How does an antibody grip a surface where oily side chains sit right beside positive charges? That is the problem posed by TusE, a sulfurtransferase from Pseudomonadota. The site is mostly helical, with phenylalanines and a methionine that prefer to be buried, close to arginines and lysines whose tips need water or a polar partner.

Here is the target: MVIAENEGISLSPEHWEVVRFVRDFYLEFNTSPAIRMLVKAMANKFGEEKGNSRYLYRLFPKGPAKQATKIAGLPKPVKCI

And here is the starting antibody Fv: VH: QVQLVQSGAEVKKPGSSVKVSCKASGGNFRLYEISWVRQAPGQGLEYLGYILHVLGYERYNQKFKGRVTITADKSTSTAYMELSSLRSEDTAVYYCAREEYFEESGPEYIYWGQGTMVTVSS VL: DVVMTQSPLSLPVTLGQPASISCRSSQSIDEKYDDSILYWFQQRPGQSPRRLIYKISNRDSGVPDRFSGSGSGTDFTLKISRVEAEDVGVYYCMQADITSWTFGQGTKLEIK

Predicted structure:
Amino acid sequence: MVIAENEGISLSPEHWEVVRFVRDFYLEFNTSPAIRMLVKAMANKFGEEKGNSRYLYRLFPKGPAKQATKIAGLPKPVKCI
Amino acid sequence: QVQLVQSGAEVKKPGSSVKVSCKASGGNFRLYEISWVRQAPGQGLEYLGYILHVLGYERYNQKFKGRVTITADKSTSTAYMELSSLRSEDTAVYYCAREEYFEESGPEYIYWGQGTMVTVSS
Amino acid sequence: DVVMTQSPLSLPVTLGQPASISCRSSQSIDEKYDDSILYWFQQRPGQSPRRLIYKISNRDSGVPDRFSGSGSGTDFTLKISRVEAEDVGVYYCMQADITSWTFGQGTKLEIK
Repeated sequence: MVIAENEGISLSPEHWEVVRFVRDFYLEFNTSPAIRMLVKAMANKFGEEKGNSRYLYRLFPKGPAKQATKIAGLPKPVKCI
Repeated sequence: QVQLVQSGAEVKKPGSSVKVSCKASGGNFRLYEISWVRQAPGQGLEYLGYILHVLGYERYNQKFKGRVTITADKSTSTAYMELSSLRSEDTAVYYCAREEYFEESGPEYIYWGQGTMVTVSS
Repeated sequence: DVVMTQSPLSLPVTLGQPASISCRSSQSIDEKYDDSILYWFQQRPGQSPRRLIYKISNRDSGVPDRFSGSGSGTDFTLKISRVEAEDVGVYYCMQADITSWTFGQGTKLEIK
């Protein structure tokens, strides 16, 4: 809640769906998704109506992957080595 | 460093199928996708589709209308592209390319295979 | 879908002189949302393609600073400030959206 206020976002059910998705993604793959991966993964799970940049940027104007990851309390995606 | 090694050249008859492999070695085995691109002799680059192997999510260029199948084998770090109902105009070098997604701003690296020549002739 | 149109398709250049390649997309590319990315690739004779530029103007690691990209909306340009012999090859612009890649026709750069 405090992080969402710092990002200037009032959390709706749609926001929570994405935040939970990002958290579940991290738990499964041990990394947070970058924006293009998040869009593709959302499209795979929820269809293209929710798996697109316009939808995600409407919910998270400063960057869906960045903001959803912060709100979920997760670390930023790391470089592969 | 990441290397993509593709299977060897193939000569095929019209109406048959070809399956080209693309094995990744080196680097990491994290979230990435394999895209397939072809280039007919003297022509430009043409996109075929991609697979996001971790999710089993693939998309295809509509031009090929179900003739292309892209798959991956996580256990061998190998992606495959199969093109069916071959025609002479499918004669081309087929490339795989790997995009890696590390940061919010998009992929930092694209790695290319060496190419696989597929010749379709009677 | 998106169409990428390059000009010129053939570009003979004298060594040491500048070169400029134009790319026009049928749809606007807005880089601030990351849903559509404009790349430039170089393909030297007999080699696989190599990315030069991503997100319109960012050079890849190891790409000489004589290469630059610019543009906005539907119009984009790749410039080489001083052409060297090693720059011979075909140059492609490419638009990557979330679902696919779309290449321009290519511009063949040759030393005259």

All the structures we examine are models, so every effect on binding is a prediction, not a measurement. Numbering runs sequentially along each chain, and antibody residues are marked heavy-chain or light-chain. Each candidate is compared with the parent sequence, meaning the best design so far.

We begin with heavy-chain Tyr109→Gln / light-chain Asp97→Trp. The tyrosine only grazes target Lys79, and the aspartate hydrogen-bonds through its backbone to target Arg36. The pair is predicted to leave binding about the same, so we keep the starting sequence. Glutamine stays just as peripheral, and tryptophan retains the hydrogen bond, presumably because a backbone bond asks little of the side chain.

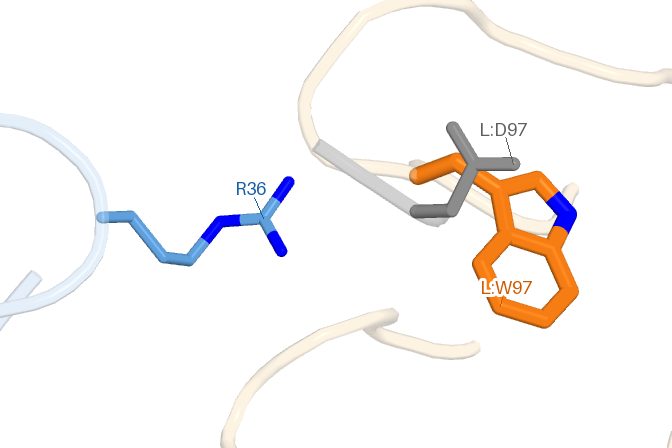
Light-chain Asp97→Trp beside target Arg36, with the old side chain gray, the new one orange and the target blue. Here and below, any dashes link polar atoms that lie close in one sampled model; the text goes by what most predictions agree on, which may be fewer bonds.

Now consider heavy-chain Tyr101→Glu, in CDR-H3. The tyrosine lies against target Arg36 and Met37 and hydrogen-bonds to Lys40. This candidate is predicted to bind better and becomes the parent sequence. Glutamate settles against target Ala34, Ile35 and Arg36, hydrogen-bonding to the Arg36 backbone. A carboxylate probably suits this spot because it finds both a backbone donor and positive charge nearby.

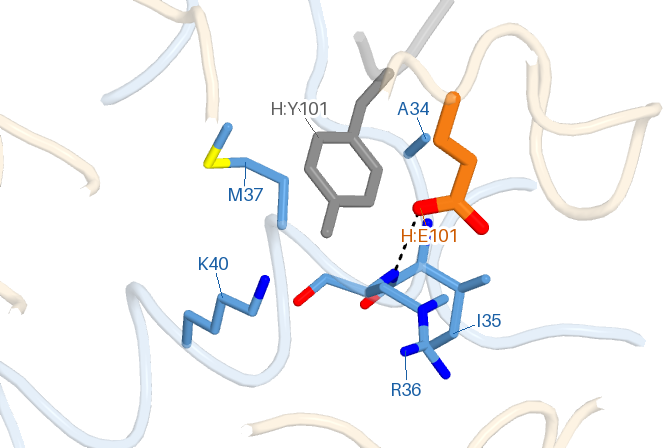
Heavy-chain Tyr101→Glu with target Ala34, Ile35, Arg36, Met37 and Lys40.

Next comes light-chain Asp34→Val / Asp97→Thr. Both aspartates hydrogen-bond through their backbones to target Arg36, and the first also touches Ile35 and hydrogen-bonds to Tyr57. Together the substitutions are predicted to strengthen binding, and both carry forward. The backbone bonds survive, while valine rests on target Ile35 and Arg36 and adds a backbone bond to Ser53. A nonpolar neighbor may suit that isoleucine better, though we cannot divide the credit between the substitutions.

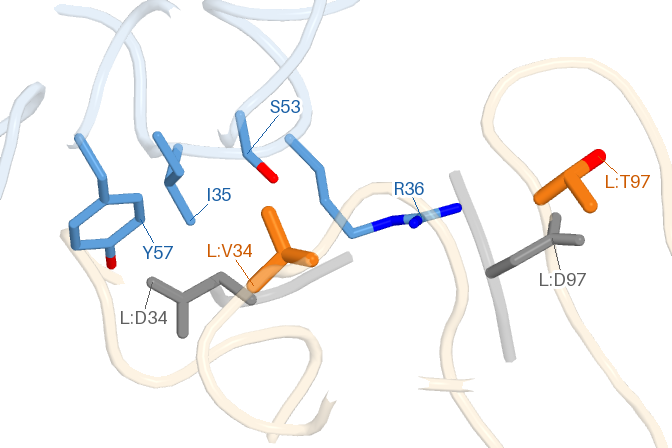
Light-chain Asp34→Val / Asp97→Thr with target Ile35, Arg36, Ser53 and Tyr57.

Take heavy-chain Leu31→Ile / heavy-chain Tyr57→Arg / light-chain Thr99→Asp. The leucine touches target Phe25, Thr31 and Met37, the tyrosine meets Asn44, and the threonine has no lasting contact. The combination is predicted to boost binding, so all three enter the parent sequence. Isoleucine covers target Phe25 and Phe29, arginine lies along Lys40 and hydrogen-bonds to Asn44, and aspartate remains unengaged. Nearby, heavy-chain Arg30 gains a salt bridge to target Glu28, and heavy-chain Leu55 reaches target Phe21, suggesting that the loops seat more snugly as a group.

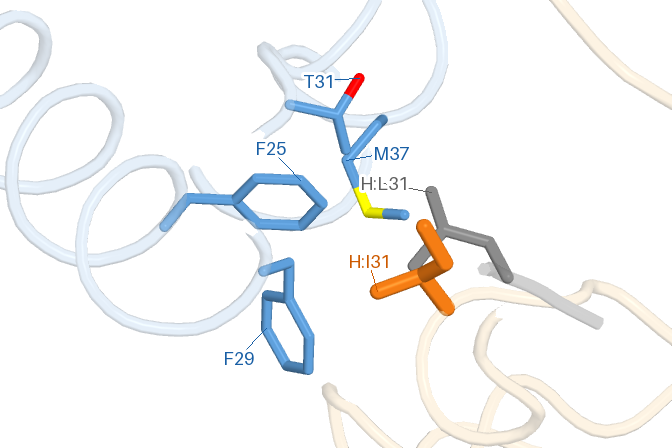
Heavy-chain Leu31→Ile with target Phe25, Phe29, Thr31 and Met37.

Back in CDR-H3, heavy-chain Glu103→His replaces a residue that touches target Lys66 and pairs backbone to backbone with Ile35. Predicted binding hardly moves, and the parent sequence stands. Histidine trades those contacts for one with target Pro77, so the losses and gains may simply cancel.

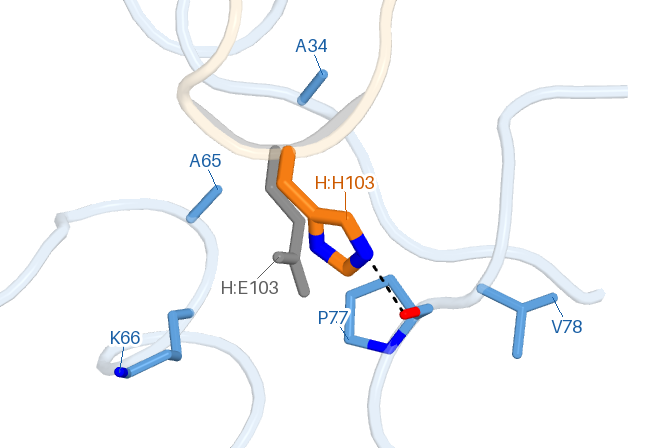
Heavy-chain Glu103→His with target Ala34, Ala65, Lys66, Pro77 and Val78.

What about light-chain Tyr33→Glu? This CDR-L1 ring rests across target Ser53, Arg54 and Tyr57. The candidate is predicted to bind about equally well and is not kept. Glutamate merely brushes target Ser53 and Arg54, which suggests that the ring contributes less than its contacts would imply.

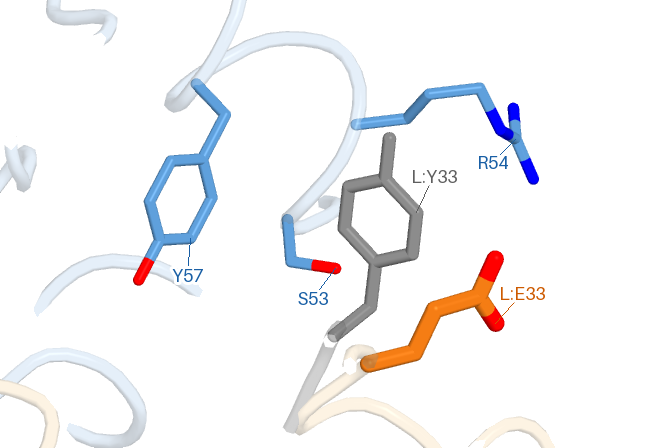
Light-chain Tyr33→Glu with target Ser53, Arg54 and Tyr57.

Heavy-chain Arg57→Ser / Glu101→Asp shortens two side chains. The arginine engages target Lys40 and Asn44, and the glutamate touches Ala34 and Arg36. This pair is predicted to bind far worse, and we set it aside. Aspartate keeps its neighbors and hydrogen-bonds to the target backbone, but serine scarcely reaches Asn44, and heavy-chain Leu55 loses target Phe21 and Met37. A loosened CDR-H2 is a plausible cause, although either substitution could contribute.

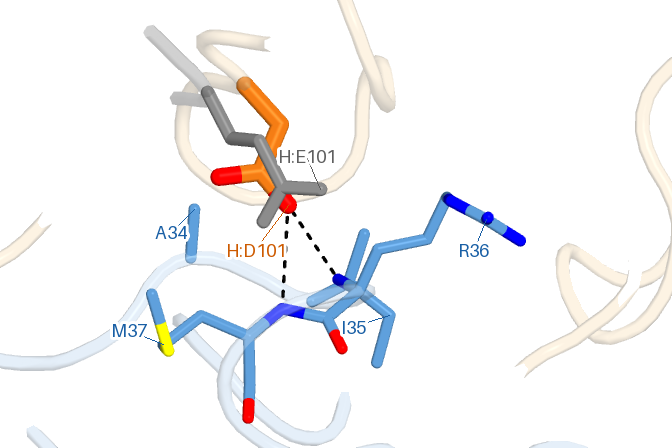
Heavy-chain Glu101→Asp with target Ala34, Ile35, Arg36 and Met37.

With heavy-chain Glu103→Pro, we return to the glutamate that meets target Lys66 and the Ile35 backbone. Binding is predicted to hold steady, and glutamate stays. Proline gives up the lysine contact but preserves the backbone hydrogen bond, so the negative charge here appears dispensable.

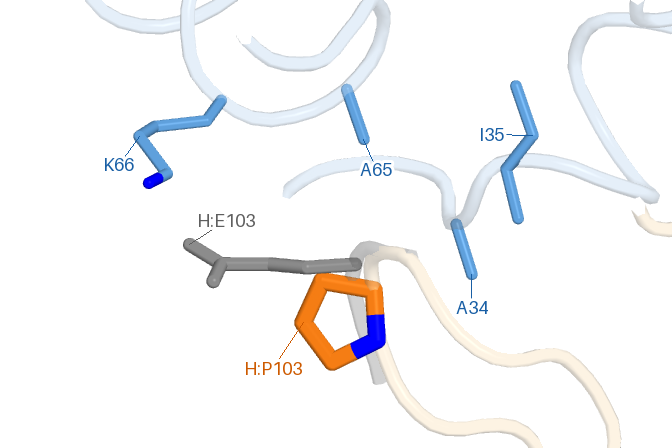
Heavy-chain Glu103→Pro with target Ala34, Ile35, Ala65 and Lys66.

Light-chain Lys32→Gln removes the charge from a residue that only skims target Tyr57. The prediction is essentially no change in binding, and the parent sequence remains. Glutamine skims the same tyrosine, probably too lightly for its chemistry to matter.

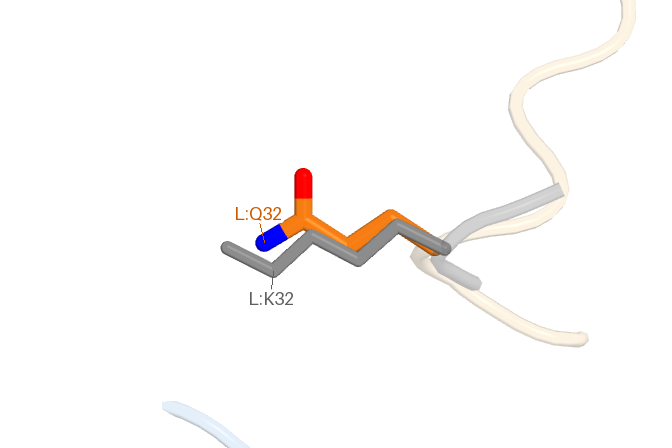
Light-chain Lys32→Gln, with no target residue near enough to draw.

Now we combine heavy-chain Tyr50→Thr / light-chain Ser36→Thr / light-chain Ile37→Leu. The tyrosine grazes target Lys40, the serine grazes Arg36, and the isoleucine sits against that same arginine. These substitutions are predicted to weaken binding greatly and are dropped. Leucine maintains the arginine contact, neither threonine holds the target, and heavy-chain Leu55 slips off target Phe21 and Met37. The small direct changes don't explain so large an effect; perhaps the original residues support the loops from behind.

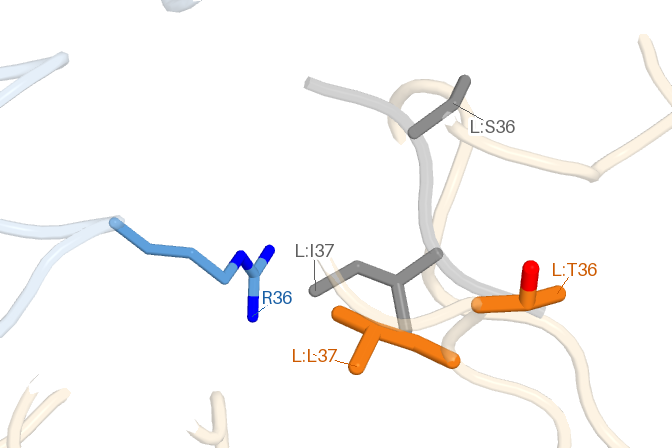
Light-chain Ser36→Thr / Ile37→Leu beside target Arg36.

Heavy-chain Glu33→Trp / Leu52→Trp / Val54→Trp introduces three large rings. The glutamate forms a salt bridge with target Lys40, the leucine touches Met37, and the valine touches Phe29 and Met37. The candidate is predicted to bind worse, so the parent sequence stays. The tryptophans spread over target Phe21, Phe25, Phe29, Met37, Lys40 and Ala41, but the salt bridge disappears and heavy-chain Leu55 loses much of its packing. The added bulk seems to displace a neighbor that already fits.

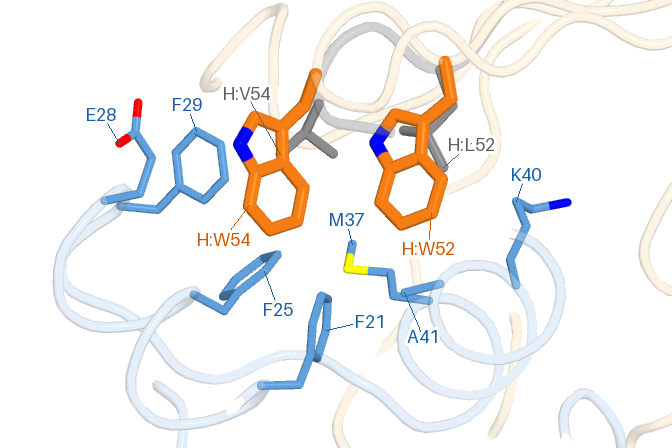
Heavy-chain Leu52→Trp / Val54→Trp with target Phe21, Phe25, Phe29, Met37, Lys40 and Ala41.

Light-chain Tyr33→Phe takes the hydroxyl off the ring lying on target Ser53, Arg54 and Tyr57. It is predicted to make no appreciable difference to binding and is not adopted. Phenylalanine keeps the same contacts, so the hydroxyl looks unnecessary.

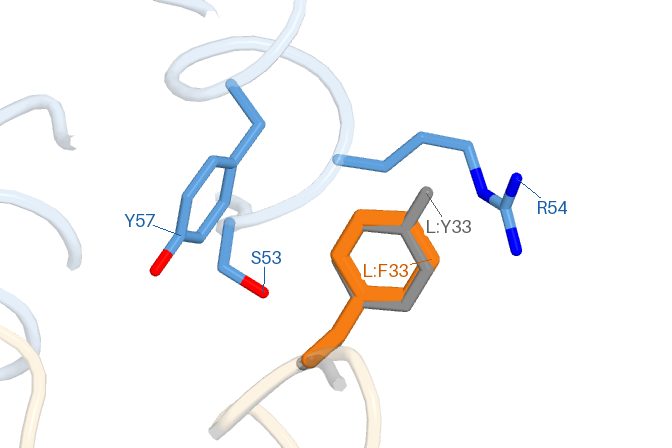
Light-chain Tyr33→Phe with target Ser53, Arg54 and Tyr57.

Consider heavy-chain Arg30→Ile / Leu55→His / Glu103→Ser. The arginine pairs with target Glu28 and touches Phe29; the leucine nestles among target Phe21, Met37, Lys40 and Ala41; the glutamate meets Ile35 and Lys66. The trio is predicted to diminish binding sharply and goes no further. Isoleucine keeps target Phe29 without the salt bridge, histidine touches only Ala41 and Asn44, and serine hardly engages. Since heavy-chain position 103 tolerates other residues, the lost salt bridge and nonpolar packing are the likelier causes, though neither is isolated.

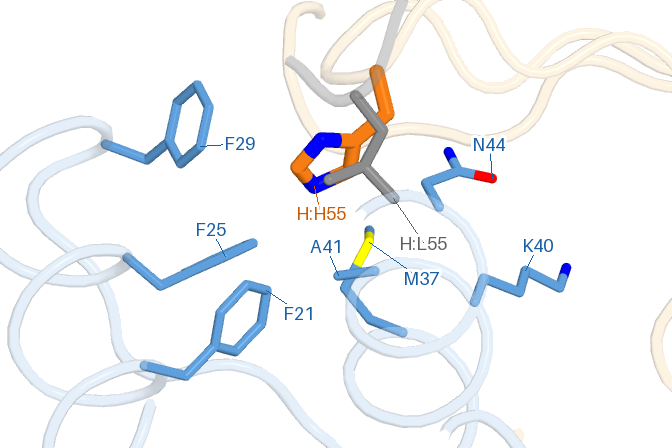
Heavy-chain Leu55→His with target Phe21, Met37, Lys40, Ala41 and Asn44.

Next is heavy-chain Glu33→Thr / heavy-chain Pro107→Leu / light-chain Ile37→Leu. The glutamate pairs with target Lys40, the proline has no persistent contact, and the isoleucine touches Arg36. Predicted binding is comparable, and the parent sequence is retained. Threonine hydrogen-bonds to the lysine. Target Arg36 loses its contact with light-chain position 37 but gains heavy-chain Leu107 and a salt bridge to heavy-chain Glu99, so these exchanges may offset one another.

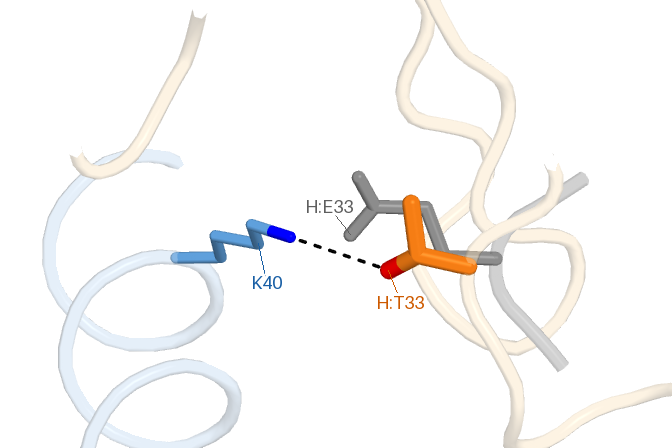
Heavy-chain Glu33→Thr beside target Lys40.

Heavy-chain Arg57→Tyr restores the starting residue where arginine lies along target Lys40 and hydrogen-bonds to Asn44. On its own, this substitution is predicted to weaken binding, so arginine stays. Tyrosine makes only glancing contact with both, and heavy-chain Leu55 again loses target Phe21 and Met37. The arginine's contribution is now isolated, and it plausibly works by keeping CDR-H2 seated.

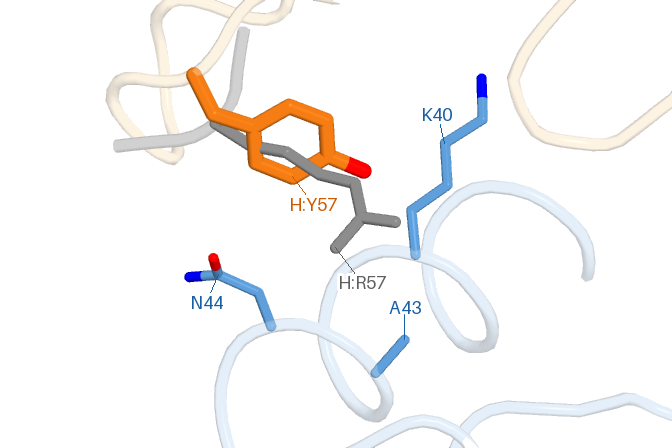
Heavy-chain Arg57→Tyr with target Lys40, Ala43 and Asn44.

Light-chain Tyr33→His puts a smaller, more polar ring where tyrosine meets target Ser53, Arg54 and Tyr57. This candidate is predicted to bind much like the parent sequence, which we keep. Histidine preserves those contacts, while light-chain Asp30 loses its salt bridge to target Arg54, apparently at little cost.

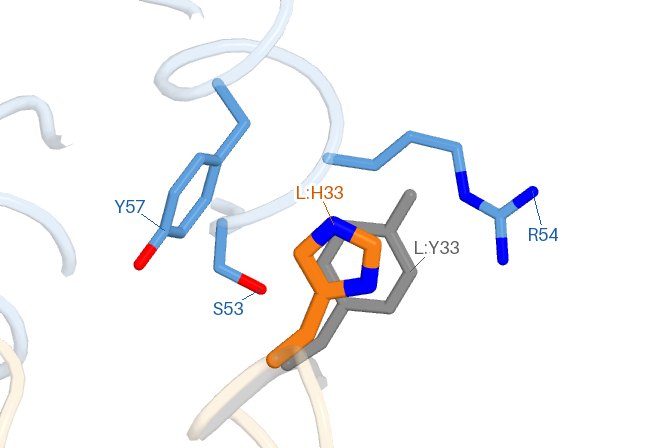
Light-chain Tyr33→His with target Ser53, Arg54 and Tyr57.

The best design overall therefore carries heavy-chain Leu31→Ile / Tyr57→Arg / Tyr101→Glu and light-chain Asp34→Val / Asp97→Thr / Thr99→Asp. It is predicted to bind far better than the start, and its interface is modeled with confidence.

Here is its sequence: VH: QVQLVQSGAEVKKPGSSVKVSCKASGGNFRIYEISWVRQAPGQGLEYLGYILHVLGRERYNQKFKGRVTITADKSTSTAYMELSSLRSEDTAVYYCAREEEFEESGPEYIYWGQGTMVTVSS VL: DVVMTQSPLSLPVTLGQPASISCRSSQSIDEKYVDSILYWFQQRPGQSPRRLIYKISNRDSGVPDRFSGSGSGTDFTLKISRVEAEDVGVYYCMQATIDSWTFGQGTKLEIK

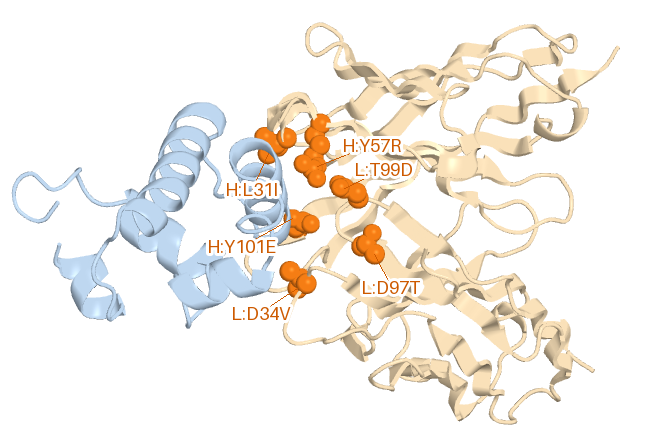
The whole final complex, with the target pale blue, the antibody pale orange and side chains that differ from the start as orange spheres.

So what does this target want? The predictions favor medium-sized nonpolar side chains over its Phe21, Phe25, Phe29 and Met37, supplied here by heavy-chain Ile31, Leu52, Val54 and Leu55. In every candidate predicted to bind worse, heavy-chain position 55 loses target Phe21 and Met37. The best-supported individual choices are polar: heavy-chain Glu101 beside target Arg36, and heavy-chain Arg57 reaching target Asn44. Light-chain Val34 and Thr97, around target Ile35 and Arg36, are favored as a pair, while light-chain positions 32 and 33 and heavy-chain position 103 leave room for variation.

The predictions argue against crowding the nonpolar patch with several tryptophans, or shortening heavy-chain positions 57 and 101 together. They also suggest caution in replacing heavy-chain Arg30, Tyr50 or Leu55, although that evidence comes from combined substitutions. Above all, they favor keeping CDR-H2 seated on the nonpolar patch while the target's neighboring charges have polar partners.